# A nanobody against a RidA family protein

This site on a RidA family protein from Bacteroidota poses a mixed chemical problem. A tryptophan and several aliphatic side chains lie beside loops carrying both acids and bases, so a binder must cover greasy surface while satisfying the polar groups it strips of water.

Target sequence: MRQNYSSGTVWENTLGYSRCVRVGNFIKVSGTTAVNEKGEITGDTVYEQCHIIFKKIEHALTMAGSSMDHVVSSRIYLTDINGWQEAGKAHAEVFNDVRPAATMVAVSALIDPRMLVEIEVEAFIHY

Starting nanobody: QVQLQESGGGLVQPGGSLRLSCAASGFTFSDYAMSWVRQAPGEGREWVSVIMDRLGFIYYVDSVKGRFTIARDNVKNTLYLLMDSLKSDDTAVYYCAKIGEPDAPPGSTYWGQGTQVTVSS

Backbone model:
Amino acid sequence: MRQNYSSGTVWENTLGYSRCVRVGNFIKVSGTTAVNEKGEITGDTVYEQCHIIFKKIEHALTMAGSSMDHVVSSRIYLTDINGWQEAGKAHAEVFNDVRPAATMVAVSALIDPRMLVEIEVEAFIHY
Amino acid sequence: QVQLQESGGGLVQPGGSLRLSCAASGFTFSDYAMSWVRQAPGEGREWVSVIMDRLGFIYYVDSVKGRFTIARDNVKNTLYLLMDSLKSDDTAVYYCAKIGEPDAPPGSTYWGQGTQVTVSS
């Protein structure tokens, strides 16, 4: 069974994507950035933005009937690779016990220049 | 405080034209994507058009393509919808909306009070 979970934004309708998708026990959370409830980018550092992102990812996983404990893969996209230590610190604080497979790379740009980092995760519910 | 005030609605015959305006204040207008949304009586909201300057992005729902034009004036902080070749199916309350970045959580959208457009013979 497949379920698409929406944040109710026009962007999901316009660009044809979901907040996250669950197929059976597998869950993919879309790339997530440090955009707050007012639609504004917040967090002045990679570290701050990562923690904002992880809270949003946790919320999306909960909405899909999962949790951060089920995360098996994380991918971190930075606009500046020199942010790797800040991102790594935030990742460790969240995932030290879970230890997902991880990727961290720099990219030429994210969709808004104020976004320092974007993170996507995959989760698998196991009993 | 985000404030959005729509104007320019009214009664028009099929085939007619209207220009809707939305005066915006309380935020940095040029930083945000803006949208027109319409709601016919007893129906849900329909996203009519979106404009985002930073990415050069403009969207129209299929039913209005070629007839409606969205535009914005970042000096006057005003959003426009130029509506041509109006049909009875275009009858609705039209709302101006300030929308968040693509990853915005639910409820980040601000709405105006709406302006009534009625297309009837």
């Amino acid at each position: 069974m497949r379920q698409n979970y929406s944040s109710g934004t026009v962007w999901e309708n316009t660009l044809g994507y979901s907040r996250c998708v669950r197929v059976g026990n597998f869950i993919k959370v879309s790339g997530t950035t440090a955009v707050n409830e007012k639609g504004e980018i917040t967090g002045d550092t990679v570290y701050e933005q990562c923690h904002i992102i992880f809270k949003k990812i946790e919320h999306a996983l909960t909405m899909a009937g999962s949790s951060m404990d089920h995360v098996v893969s994380s991918r971190i996209y930075l606009t500046d690779i020199n942010g790797w230590q800040e991102a790594g610190k935030a990742h460790a604080e969240v995932f030290n016990d879970v230890r997902p497979a991880a990727t961290m790379v720099a990219v030429s740009a994210l969709i808004d220049p104020r976004m320092l980092v974007e993170i996507e995760v995959e989760a698998f519910i196991h009993y | 405080q985000v404030q959005l005030q729509e104007s320019g609605g009214g009664l028009v015959q099929p085939g007619g034209s209207l220009r809707l305006s939305c005066a915006a204040s309380g935020f940095t207008f040029s930083d945000y994507a803006m949208s027109w949304v319409r709601q016919a009586p007893g129906e849900g909201r329909e996203w009519v058009s979106v404009i985002m300057d930073r990415l050069g992005f403009i969207y129209y729902v299929d039913s209005v393509k070629g007839r409606f034009t969205i535009a914005r004036d970042n000096v006057k902080n005003t959003l426009y919808l130029l509506m041509d070749s109006l049909k009875s199916d275009d009858t609705a309350v039209y709302y101006c909306a300030k929308i968040g970045e693509p990853d915005a959580p639910p409820g980040s959208t601000y709405w105006g009070q709406g302006t009534q457009v009625t297309v009837s013979s």

All structures here are predicted, and every binding outcome is computed from them rather than measured. Numbering is sequential along each chain, not by an antibody scheme, and every change is in the nanobody.

## The binding loops and the surface around target Trp11

With glycine in place of Arg54 in CDR2 and glutamate in place of Asp103 in CDR3, the interface is predicted to become weaker than at the start. Arg54 normally pairs with target Asp112, while Asp103 hydrogen-bonds to target Thr33 and forms a salt bridge with Lys56. Glycine removes one ion pair and the longer acid may misalign the other, but the variant yields no reliable complex to check.

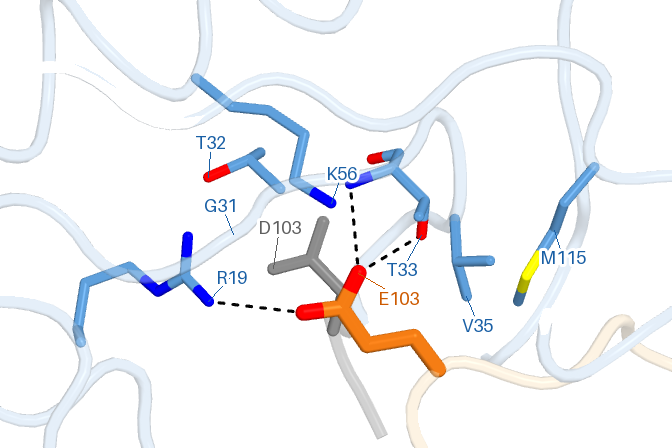
Glutamate (orange) in place of Asp103 (gray), with target residues including Arg19, Thr33 and Lys56 in blue. These views use one predicted model apiece and draw its polar contacts as dashes; a bond that most other predictions lack is treated as absent in the text.

If aspartate goes in place of Gly100 and serine in place of Asp103, both in CDR3, predicted binding is impaired. Gly100 hydrogen-bonds through its backbone to target Trp11, and a side chain might disturb that fit. Serine cannot reproduce the salt bridge to target Lys56. Without a trustworthy pose, either could be responsible.

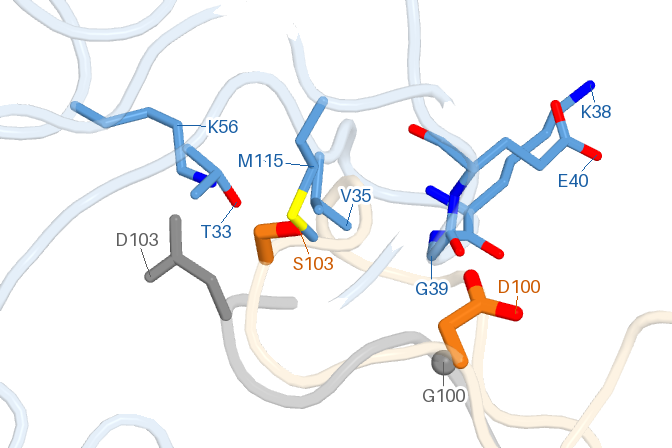
Serine in place of Asp103 and aspartate in place of Gly100, overlaid on the earlier pose near target Thr33, Gly39 and Lys56.

The design with aspartate in place of Met52 in CDR2 shows reduced predicted binding. Methionine lies against target Trp11, a good use of a flexible, nonpolar chain. The new placement is uncertain, but a short carboxylate probably gives up that packing and is costly to bury.

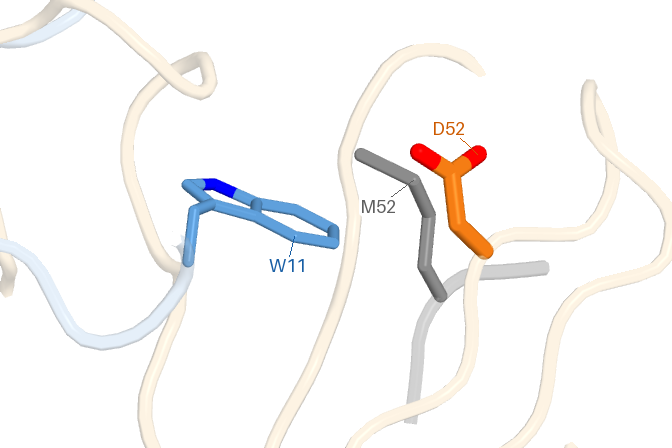
Aspartate in place of Met52, beside target Trp11.

With methionine in place of Arg54 and glutamate in place of CDR3's Ser108, the modelled interface weakens. Ser108 rests against target Lys38, so an acid looks plausible there, but methionine forfeits the charge pairing with target Asp112. No dependable pose shows whether the glutamate finds the lysine.

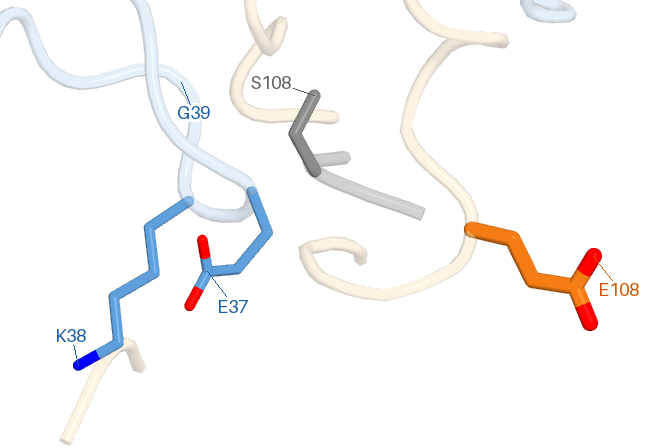
Glutamate in place of Ser108, overlaid on the earlier pose beside target Glu37, Lys38 and Gly39.

If we put valine in place of Ala33 in CDR1 and leucine in place of Phe57 in CDR2, binding is expected to suffer. Both original residues contact target Trp11, and Phe57 also covers target Thr14 and Leu15. The variant cannot be placed with confidence, but since both changes stay nonpolar, shape may matter here.

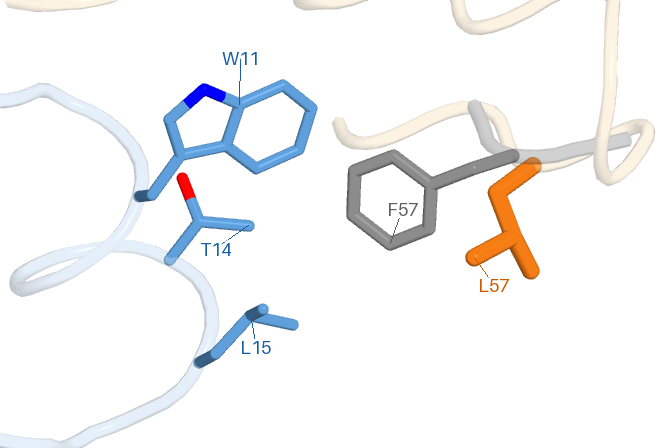
Leucine in place of Phe57, overlaid on the earlier pose with target Trp11, Thr14 and Leu15.

The design with tryptophan in place of CDR2's Leu55 and tyrosine in place of Gly100 has poorer computed binding. Leu55 sits against target Ile111, and Gly100 brings the backbone up to target Trp11. Large rings could crowd either spot, though the complex is too uncertain to tell.

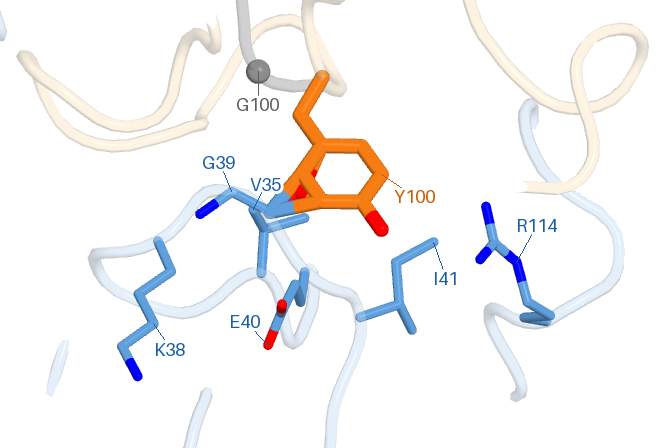
Tyrosine in place of Gly100, near target Val35, Gly39, Ile41 and Arg114.

## CDR3 and the target's charged loops

With threonine in place of Tyr32 in CDR1 and phenylalanine in place of Lys98 in CDR3, the predicted interface becomes weaker. Tyr32 only grazes target Gly39 and Glu40, as Lys98 does target Lys38. Such marginal contacts do not explain the loss, and no convincing pose emerges.

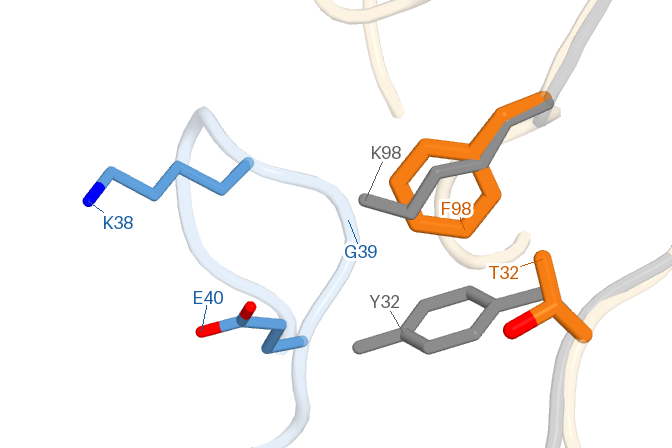
Threonine in place of Tyr32 and phenylalanine in place of Lys98, overlaid on the earlier pose near target Lys38, Gly39 and Glu40.

If glutamate is introduced in place of Ile99 and aspartate in place of Pro105, both in CDR3, predicted binding improves. Position 99 keeps its contact with target Val10 but loses Trp11. Where proline lies along target Val35, Asn36 and Glu37, aspartate merely brushes Ser7, Thr9, Glu37 and Lys56. The binder's Phe57 also leaves target Thr14.

These losses do not account for a gain. However, Asp103 now makes an additional salt bridge, to target Arg19, so the loop may have settled differently. Both changes are carried forward as the best design so far.

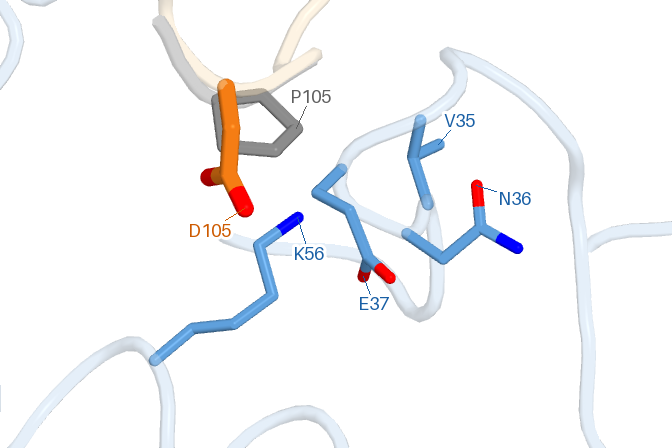
Aspartate in place of Pro105, with target Val35, Asn36, Glu37 and Lys56.

The design with isoleucine in place of both Glu101 and Asp103 shows greatly reduced predicted binding. Glu101 lies on target Val35 and Ile41 and pairs with Arg114, although close to the like charge of Asp112. Asp103 bridges target Arg19 and Lys56 and hydrogen-bonds to Thr33. No reliable complex results, plausibly because hydrocarbon cannot sustain this polar network.

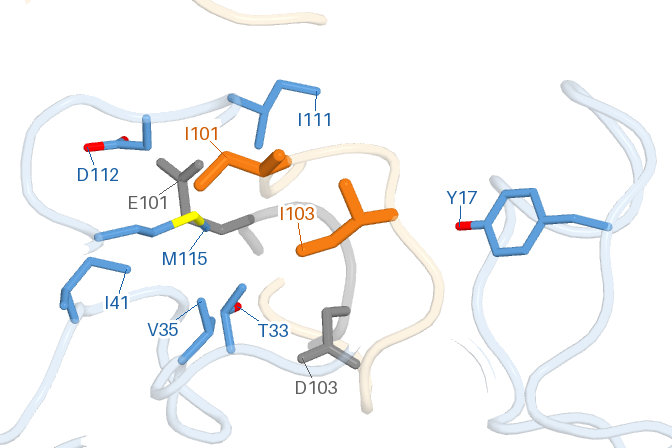
Isoleucine in place of Glu101 and Asp103, among target residues including Thr33, Val35, Ile41 and Asp112.

With glutamine in place of Asp103 and arginine in place of Asp105, the interface is expected to become far weaker. Glutamine removes the charge facing target Arg19 and Lys56, while arginine adds a positive charge near that same lysine. An electrostatic mismatch seems likely, though the pose is unresolved.

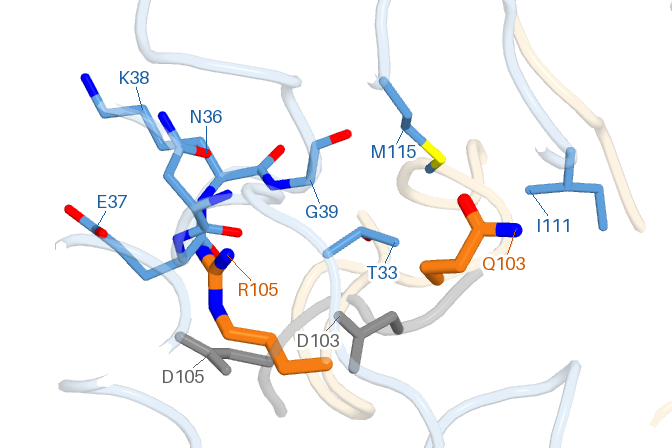
Glutamine in place of Asp103 and arginine in place of Asp105, overlaid on the earlier pose near target Thr33, Glu37 and Lys38.

If asparagine goes in place of Arg54 and serine in place of Gly100, computed binding is severely impaired. Asparagine cannot form the ion pair with target Asp112, and serine may restrict the backbone that bonds to target Trp11. There is no credible complex to separate these effects.

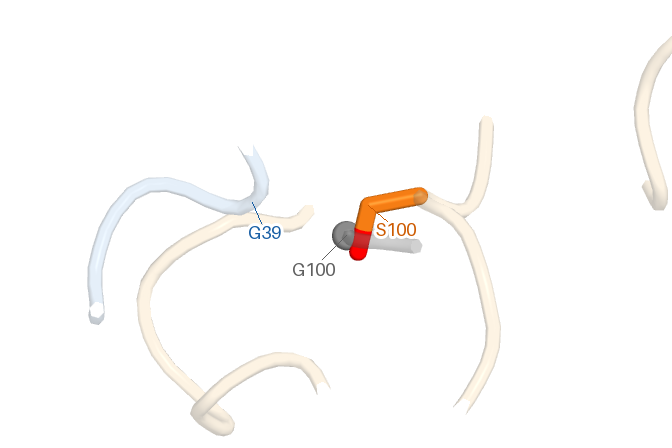
Serine in place of Gly100, beside target Gly39.

The design with leucine in place of Ile58 in CDR2 and histidine in place of Glu101 shows greatly improved predicted binding and becomes the best design so far. Histidine keeps the packing against target Val35 and Ile41 and the backbone hydrogen bond with Gly39, and adds contact with Glu40. The salt bridge to target Arg114 goes, but so does the repulsion from Asp112. Position 58 makes no consistent contact before or after, which points toward histidine, although the two changes are not tested apart.

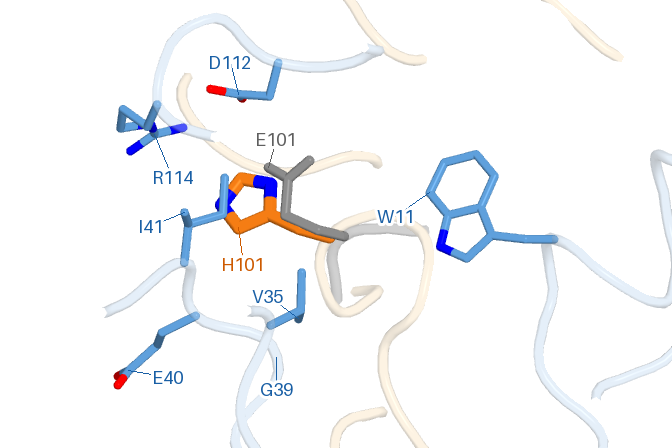
Histidine in place of Glu101, with target residues including Val35, Glu40, Ile41, Asp112 and Arg114.

## The edges near target Ser7 and Asp112

With leucine in place of both Glu99 and Pro106 in CDR3, the modelled interface becomes much weaker. Leu99 regains contact with target Trp11, but Leu106 only skims target Ser7 and Thr9, where proline rests against Ser7. Meanwhile Asp103 loses its salt bridge to target Arg19, its packing against Thr32 and its backbone hydrogen bond to Lys56. That disturbance probably outweighs the added nonpolar contact.

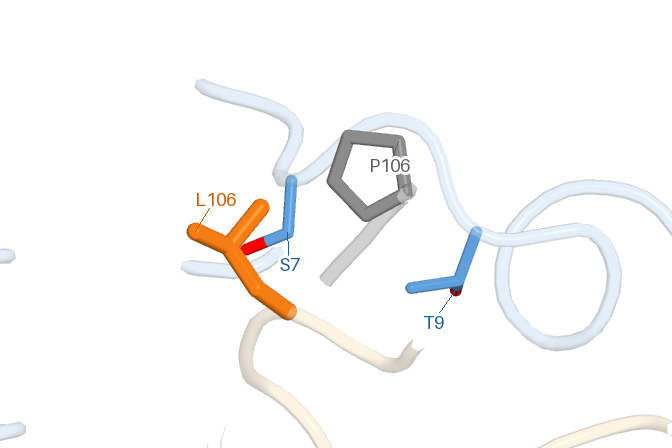
Leucine in place of Pro106 near target Ser7 and Thr9, with the old binder overlaid on the new pose.

If alanine alone goes in place of Pro106, predicted binding improves, and the change is kept. Ala106 forms a backbone-to-backbone hydrogen bond with target Ser7 and fits against Gly8. Unlike proline, alanine has a backbone NH to donate. So does leucine, which suggests that small size also helps, though that design changes position 99 too.

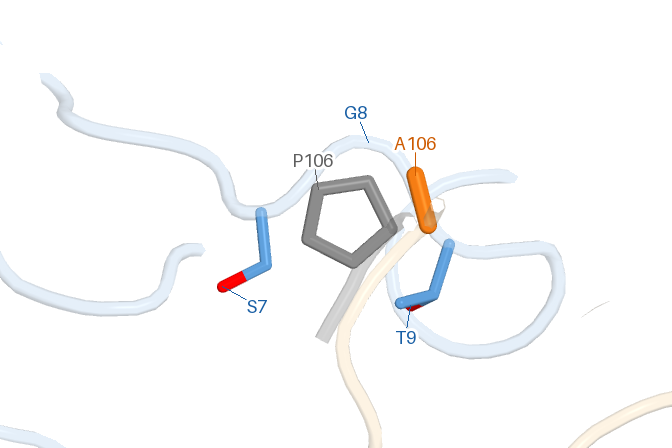
Alanine in place of Pro106, with target Ser7, Gly8 and Thr9.

The design with tyrosine in place of Arg54 shows reduced predicted binding, so arginine stays. Tyrosine contacts target Ile111, Asp112 and Pro113 and avoids arginine's like-charge approach to Arg114, but loses the salt bridge to Asp112. The ion pair appears to be worth more than the extra packing.

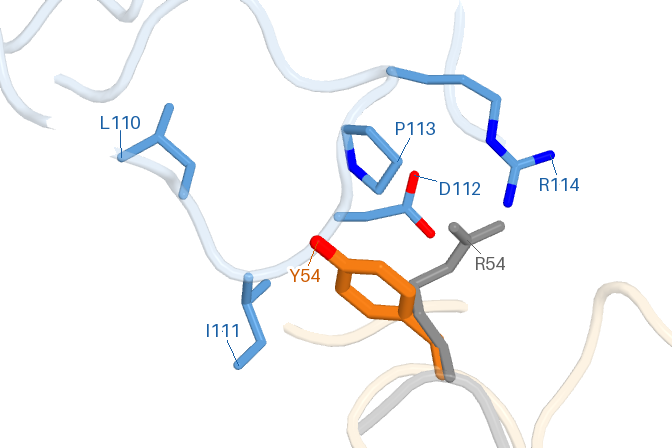
Tyrosine in place of Arg54, beside the target stretch from Leu110 to Arg114.

## The interface as a whole

The best design overall carries Leu58, Glu99, His101, Asp105 and Ala106. Its predicted binding is far better than that of the starting nanobody, with moderate confidence in the modelled interface.

Final nanobody: QVQLQESGGGLVQPGGSLRLSCAASGFTFSDYAMSWVRQAPGEGREWVSVIMDRLGFLYYVDSVKGRFTIARDNVKNTLYLLMDSLKSDDTAVYYCAKEGHPDADAGSTYWGQGTQVTVSS

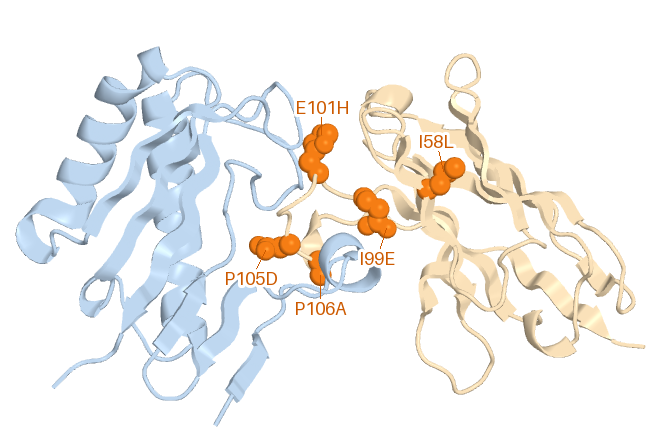
The final complex, with the target pale blue, the binder pale orange and side chains that differ from the start as orange spheres.

The predictions favor a nonpolar cradle for target Trp11, built from the binder's Ala33, Met52, Phe57 and Pro102, with Gly100 supplying a backbone hydrogen bond. They favor Arg54 opposite target Asp112, and Asp103 between target Arg19 and Lys56. Every design replacing Gly100 or Asp103 fares worse, though always with a second change present.

Elsewhere in CDR3, they favor histidine at 101 and a small residue with a free backbone NH at 106. The histidine is supported only alongside Leu58, and the acids at 99 and 105 only as a pair. They argue against an acid at 52, against removing the charges at 54 and 103, and against changes that appear to pull Asp103 from its partners.